Scientist: The target is a four helix bundle protein from Chitinophagaceae, possibly one domain of a larger protein. What is the site like?

Colleague: It is a helical surface mixing charged and hydrophobic side chains. All structures and binding changes here are computed predictions, not observations.

Scientist: The target sequence is: MKEIIRLEDLEIYQLALEIGDYVWNIVIRWDYLAKRTIGSQFIEAVDSIAANISEGYGRYFFKDRKQFCYYSRGSLMETKTWSAKAHNRQLITKEEFDLLSQKLKILHYKLNTYIKALKDNTGS

The starting nanobody, numbered sequentially along its chain, is: QVQLQESGGGLVQAGGSLRLSCAASGSIFSRSYMGWYRQAPGKQREFVAISFRDFTTVAGSVKGRFTISRDNAKNTVYLQMNSLEPEDTAVYYCNVNRRSDNYWGQGTQVTVSA

Predicted complex (target, then binder):
Amino acid sequence: MKEIIRLEDLEIYQLALEIGDYVWNIVIRWDYLAKRTIGSQFIEAVDSIAANISEGYGRYFFKDRKQFCYYSRGSLMETKTWSAKAHNRQLITKEEFDLLSQKLKILHYKLNTYIKALKDNTGS
Amino acid sequence: QVQLQESGGGLVQAGGSLRLSCAASGSIFSRSYMGWYRQAPGKQREFVAISFRDFTTVAGSVKGRFTISRDNAKNTVYLQMNSLEPEDTAVYYCNVNRRSDNYWGQGTQVTVSA
Repeated sequence: MKEIIRLEDLEIYQLALEIGDYVWNIVIRWDYLAKRTIGSQFIEAVDSIAANISEGYGRYFFKDRKQFCYYSRGSLMETKTWSAKAHNRQLITKEEFDLLSQKLKILHYKLNTYIKALKDNTGS
Repeated sequence: QVQLQESGGGLVQAGGSLRLSCAASGSIFSRSYMGWYRQAPGKQREFVAISFRDFTTVAGSVKGRFTISRDNAKNTVYLQMNSLEPEDTAVYYCNVNRRSDNYWGQGTQVTVSA
């Protein structure tokens, strides 16, 4: 199936990039120890959400595209873990944690809708 | 600079309804997360509802009773609160977030009497 929508215009990709930037702007203010430990894991997880969407978008076969969406969803779940750890270690405020949690919930919903559309591409 | 003006709070009996409004100044409204949070006395501020483009969600504790909506032409987000309970008593804050830009309103009091 050929995509006529540019990757940069794909909503789940835009949301994932924004969430990555949100986390980046938090983590860059941490001290060195926090950055090197929990910060590096947090950034890697959150940035992998968009990276996996983009890699799937470049795949020809429906099965491969769907598999990378599953990887993206896995990275989203990992990001929830690092967000909770950061909050529990007082590296992010409750307000930052709550907002990030809602951003991730919105992306999770839209990613699941996108995955369903990939499974149903013969009906679109 | 984004400025937020909340309105619609007040005193209402249990079972009643209120509609909160939050008007935002600025040009980035359609690409912003807009939401409502609340803080009861002695508690931490908690999530109530959020809207992003055509997607909305509410906290589990208010599901079925509260609805969030937005009017992009008026840069306004609304919280319709139905079947209010005394436990909904709190200061309600409007929040607008885009990337690193995060804005809070001054809050509007909602008091639900038994």

What does Y33V do in the binder's CDR1?

Colleague: It is predicted to be damaging. Y33 rests against target K103 and I106, whereas with valine no reliable binding arrangement emerges. Valine is probably too short to reach them, and we keep the starting design.

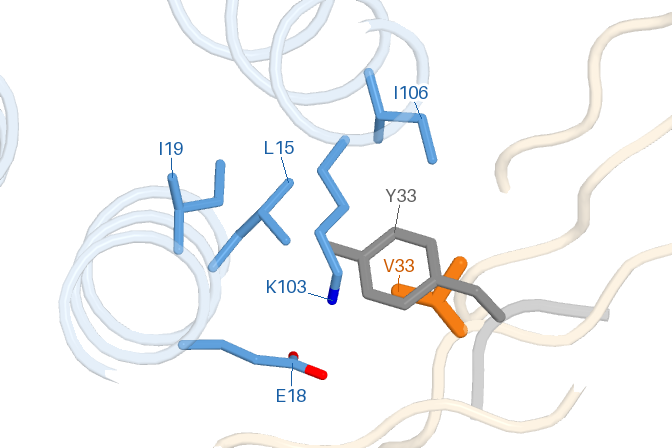
Y33V near target E18, K103 and I106, with the old side chain gray, the new one orange and target residues blue. Each close-up shows one of several predicted models, with close polar atoms joined by dashes; the description keeps to bonds found in a majority of the models.

Scientist: What about F55Q in CDR2?

Colleague: This edit is predicted to be tolerated. Glutamine lies against target I106 and Y109 just as phenylalanine does, so a ring seems unnecessary. Binder T57 also picks up target Q102 and K105, but without a net gain the edit is left behind.

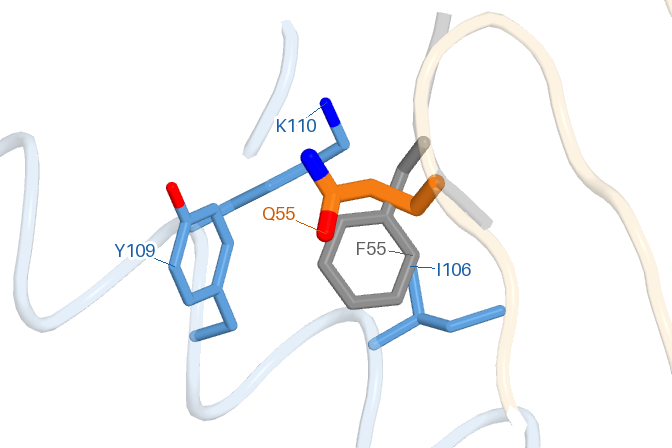
F55Q beside target I106, Y109 and K110.

Scientist: And R99G in CDR3?

Colleague: R99G is predicted to be advantageous, and becomes the best design so far. The salt bridge to target D21 goes, while the backbone hydrogen bond to target E18 stays. The contacts alone don't explain the gain; perhaps the loop settles more easily without a long side chain.

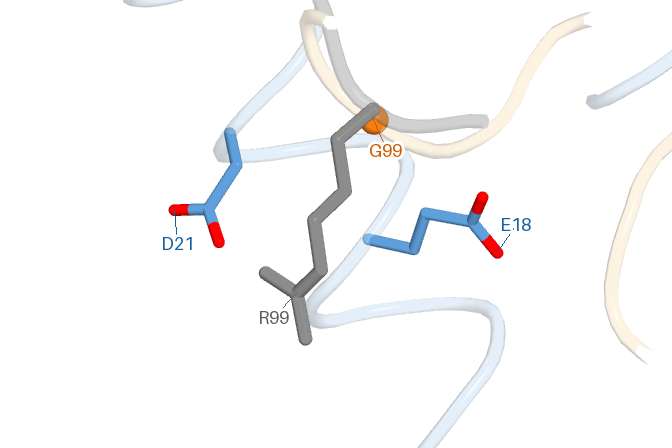
R99G with target E18 and D21.

Scientist: Building on that, what do Y33H and R53E do together?

Colleague: The pair is predicted to be severely damaging and is dropped. Y33 lies against target E18, K103 and I106, and R53 in CDR2 forms a salt bridge with target E11. The candidate has no dependable pose. A glutamate could repel E11, but the histidine may share the blame.

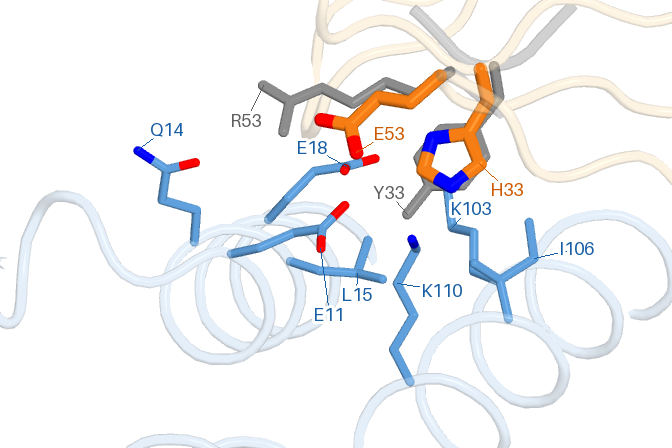
Y33H and R53E with target E11, E18, K103 and I106.

Scientist: How about I50H in CDR2 with N102W in CDR3?

Colleague: These are predicted to be highly damaging, so neither stays. Binder I50 sits against target Q102, and binder N102 only grazes target L99. Afterwards the model cannot place the nanobody with confidence. Either larger ring might crowd the interface.

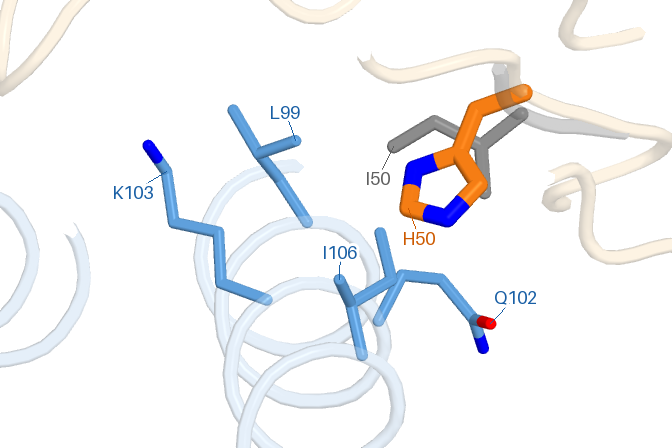
I50H overlaid on the earlier pose, with target L99, Q102, K103 and I106.

Scientist: What happens with R31F in CDR1?

Colleague: The prediction is advantageous, and we carry it forward. Arginine has no lasting contact with the target, while phenylalanine meets target Q14, L15 and E18. The ring likely adds buried surface by covering the leucine and the carbon portions of its polar neighbors.

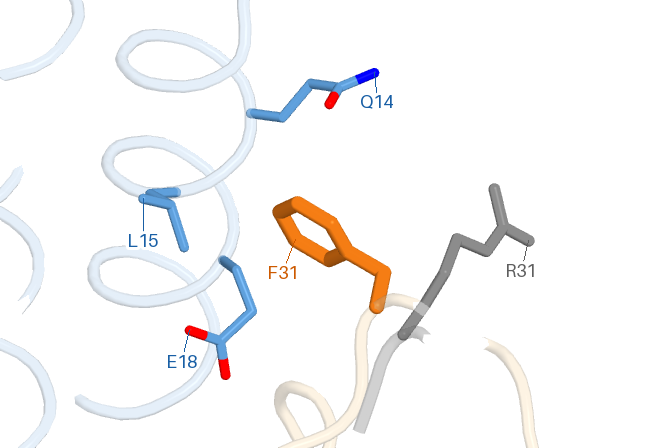
R31F with target Q14, L15 and E18.

Scientist: And I50N alone?

Colleague: It is predicted to be very damaging, and I50 stays. Where isoleucine leans on target Q102, asparagine yields no trustworthy pose. A polar partner does not necessarily call for a polar side chain: this spot appears to need hydrophobic packing.

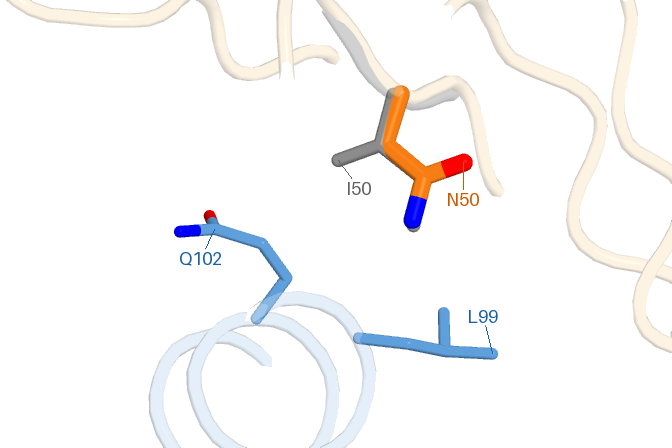
I50N overlaid on the earlier pose, with target L99 and Q102.

Scientist: What of Y33F with S100A in CDR3?

Colleague: Together they are predicted to be advantageous, giving the best design so far. F33 gives up tyrosine's hydrogen bond to target E18, still lies against target E18, K103 and I106, and adds target L15. A100 touches target N25 as serine does. Removing hydroxyls may make burial easier, though neither edit can be credited alone.

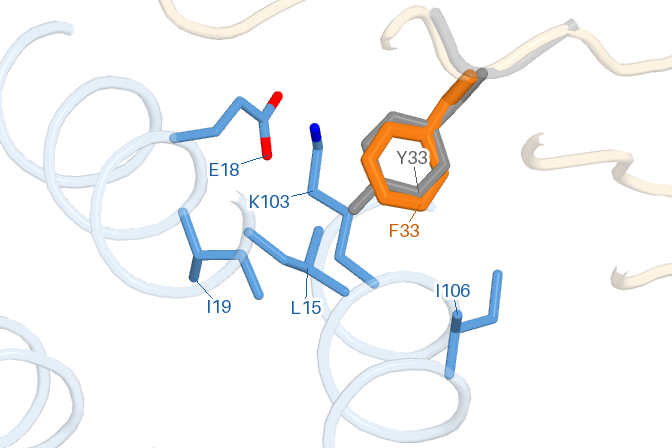
Y33F with target L15, E18, K103 and I106.

Scientist: What does R98D do in CDR3?

Colleague: That reversal of charge is predicted to be severely damaging and is discarded. Binder R98 only brushes target E18, yet aspartate leaves no convincing pose. Repulsion from E18 is possible, but so slight a contact explains little.

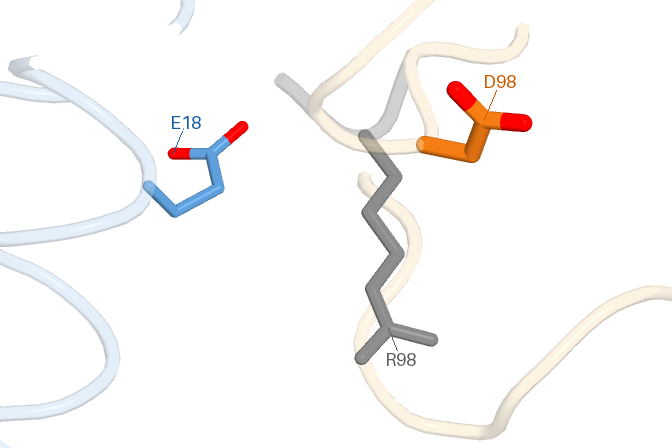
R98D overlaid on the earlier pose, with target E18.

Scientist: Suppose CDR2 takes F52Y, F55Y and V58Y?

Colleague: The trio is predicted to be tolerated, but brings no gain and is not kept. Y52 retains target L15, I106 and K110, Y55 retains target I106 and Y109, and position 58 still has no steady partner. Binder R53 and T57 gain hydrogen bonds while F31 loses target Q14 and L15, which may cancel out.

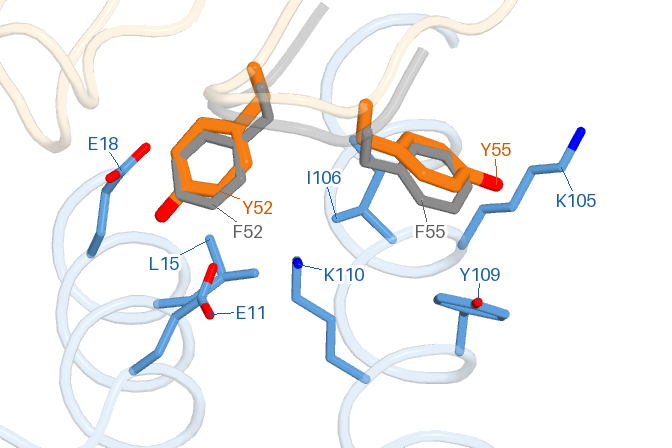
F52Y and F55Y with target L15, I106, Y109 and K110.

Scientist: And N97S in CDR3?

Colleague: Serine is predicted to be tolerated there, though we keep asparagine. Both touch target L99 and hydrogen bond to target K103. Only the contact with target Y22 disappears, suggesting it is dispensable.

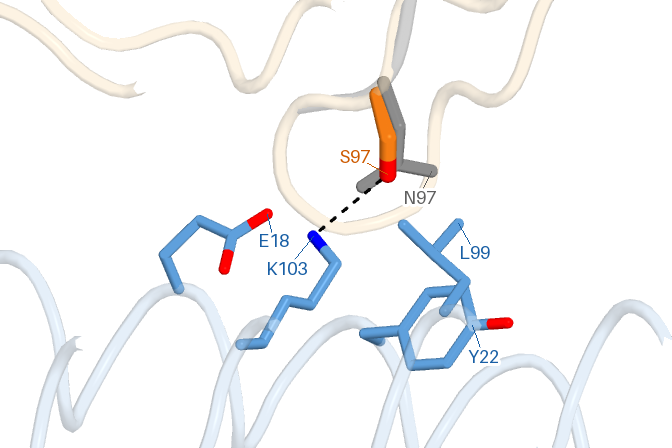
N97S with target Y22, L99 and K103.

Scientist: What about F55L?

Colleague: It is predicted to be tolerated, leaving the best design so far unchanged. Leucine covers the same target I106 and Y109, and binder T57 gains target Q102 and K105, as with F55Q. Position 55 looks permissive.

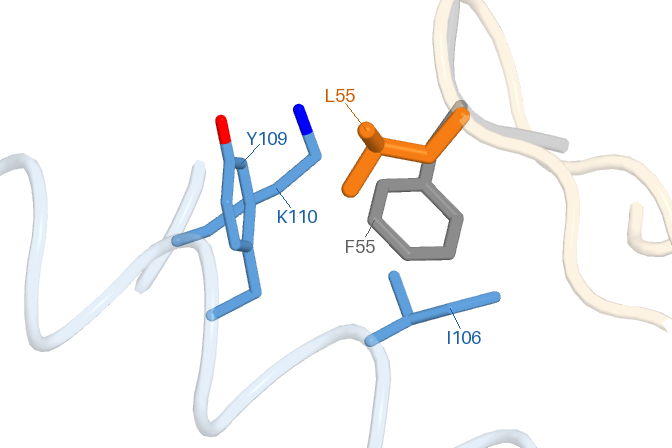
F55L with target I106, Y109 and K110.

Scientist: How does F31K fare?

Colleague: The edit is predicted to be damaging, so F31 remains. The ring's packing against target Q14 and L15 gives way to a glancing contact with target E18. In the framework, R45 gains a salt bridge to target E95 as W104 loses touch with it. Like arginine, lysine seems a poor substitute for a hydrophobic ring here.

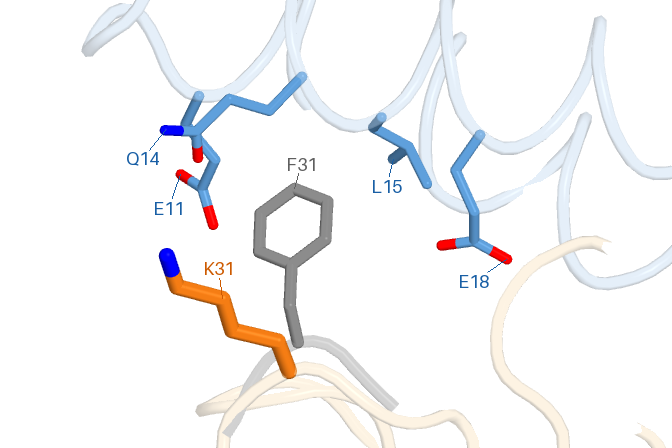
F31K with target Q14, L15 and E18.

Scientist: And F33G?

Colleague: Glycine is predicted to be extremely damaging and is rejected. F33 spans target L15, E18, K103 and I106, and without it no credible pose remains. The ring probably ties these two stretches of helix to the binder.

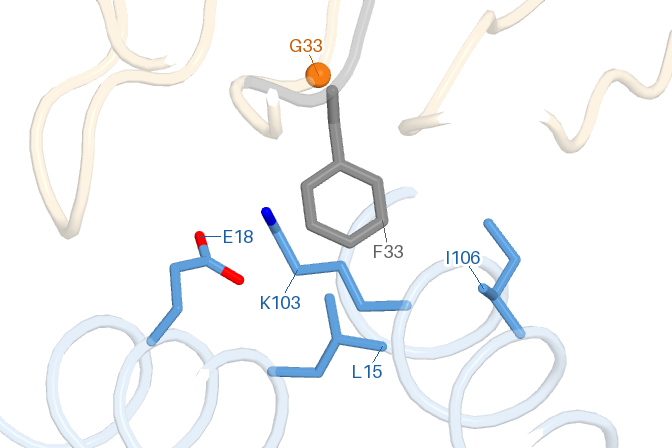
F33G with target L15, E18, K103 and I106.

Scientist: What comes of F55S with N95L and G99A, both in CDR3?

Colleague: This combination is predicted to be advantageous, and all three go forward. S55 keeps target I106, trading target Y109 for a hydrogen bond to target K110. L95 packs against target L99, which asparagine hardly reaches, and A99 preserves the backbone bond to target E18. Framework Y37 gains target E95 and D98, while binder N97 loses target Y22 and W104 loses target E95. Leucine against leucine is a plausible benefit, but no edit is isolated.

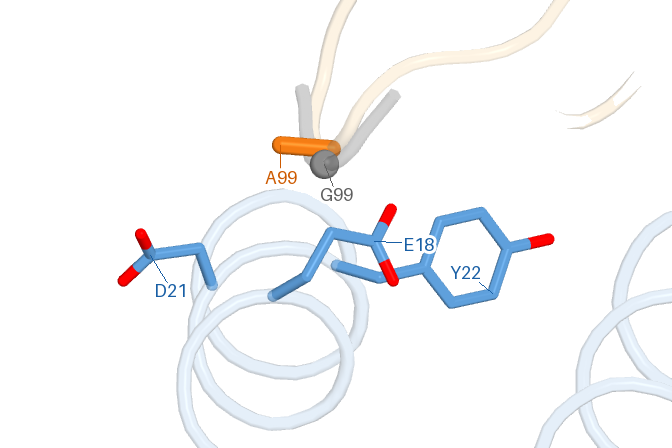
G99A with target E18, D21 and Y22.

Scientist: Then what about A99L?

Colleague: It is predicted to be damaging, and alanine stays. The leucine keeps the backbone bond to target E18 and packs against it too, but binder F33 loses that glutamate and Y37 loses target D98. As with arginine, bulk seems unwelcome, here perhaps by displacing other contacts.

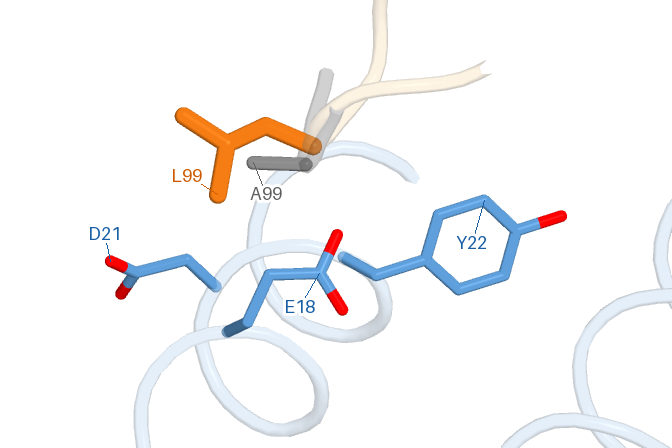
A99L with target E18, D21 and Y22.

Scientist: And R98G?

Colleague: We drop it, as it is predicted to be severely damaging. Both residues merely skim target E18. Binder A99 gains a backbone bond to target N25, but framework Y37 and F47 lose target D98, and Y37 loses its bond to the backbone of target L99. Since glycine and aspartate both do badly, arginine may support the loop's shape.

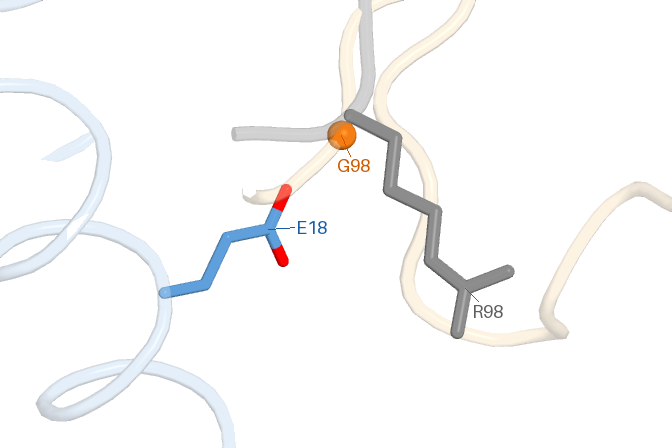
R98G with target E18.

Scientist: What do F31A, F52I and L95Y do?

Colleague: As a set they are predicted to be highly damaging, and none is retained. A31 loses target Q14, I52 holds target L15 and I106 but loses K110, and Y95 still meets target L99. Binder Y37 loses target D98 and its bonds to the backbone of target E95 and L99. Lost ring surface or crowding by tyrosine could each contribute.

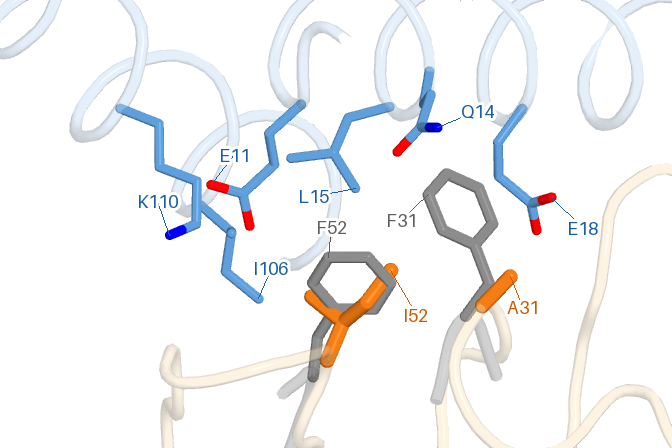
F52I and F31A with target Q14, L15, I106 and K110.

Scientist: How about F31M, F33Q and S55F?

Colleague: This candidate's edits are predicted to be very damaging, so it is set aside. Beforehand, F31 meets target Q14, F33 meets target L15, E18 and K103, and S55 meets target I106 and K110. Afterwards no pose is reliable. Earlier designs accommodate F55, which points toward the lost CDR1 rings without proving it.

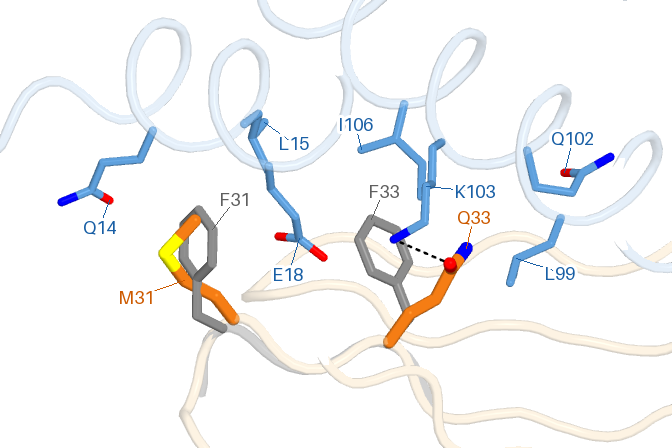
F33Q and F31M with target Q14, L15, E18 and K103.

Scientist: Which design is best overall?

Colleague: The one carrying R31F, Y33F, F55S, N95L, R99A and S100A. It is predicted to bind far better than the start, with a confidently modelled interface.

Its sequence is: QVQLQESGGGLVQAGGSLRLSCAASGSIFSFSFMGWYRQAPGKQREFVAISFRDSTTVAGSVKGRFTISRDNAKNTVYLQMNSLEPEDTAVYYCLVNRAADNYWGQGTQVTVSA

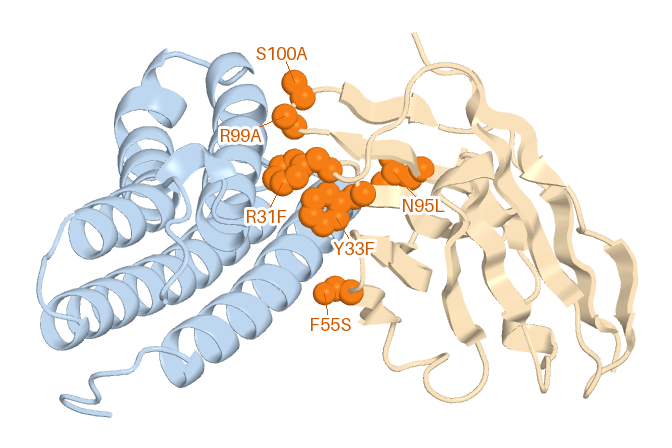
The final complex, with the target pale blue, the binder pale orange and side chains that differ from the start as orange spheres.

Scientist: So what does this target want from a binder?

Colleague: The predictions favor hydrophobic cover across its helices: phenylalanine at binder 31 against target Q14, an aromatic ring at 33 across target L15, E18 and K103, and isoleucine at 50 against target Q102. The best design also sets F52 on target L15, I106 and K110, and L95 on target L99, though neither is tested alone.

Polar contacts surround this packing. Binder R53 pairs with target E11, D54 with target K110 and R45 with target E95, while Y37 bonds to the target's backbone. Asparagine or serine at binder 97 can bond to target K103, and position 55 accepts varied side chains.

The predictions also favor keeping binder R98 despite its scant contact, and a small residue at binder 99, whose backbone holds target E18. They argue against long positive side chains at 31, small ones at 33, polar ones at 50 and bulky ones at 99.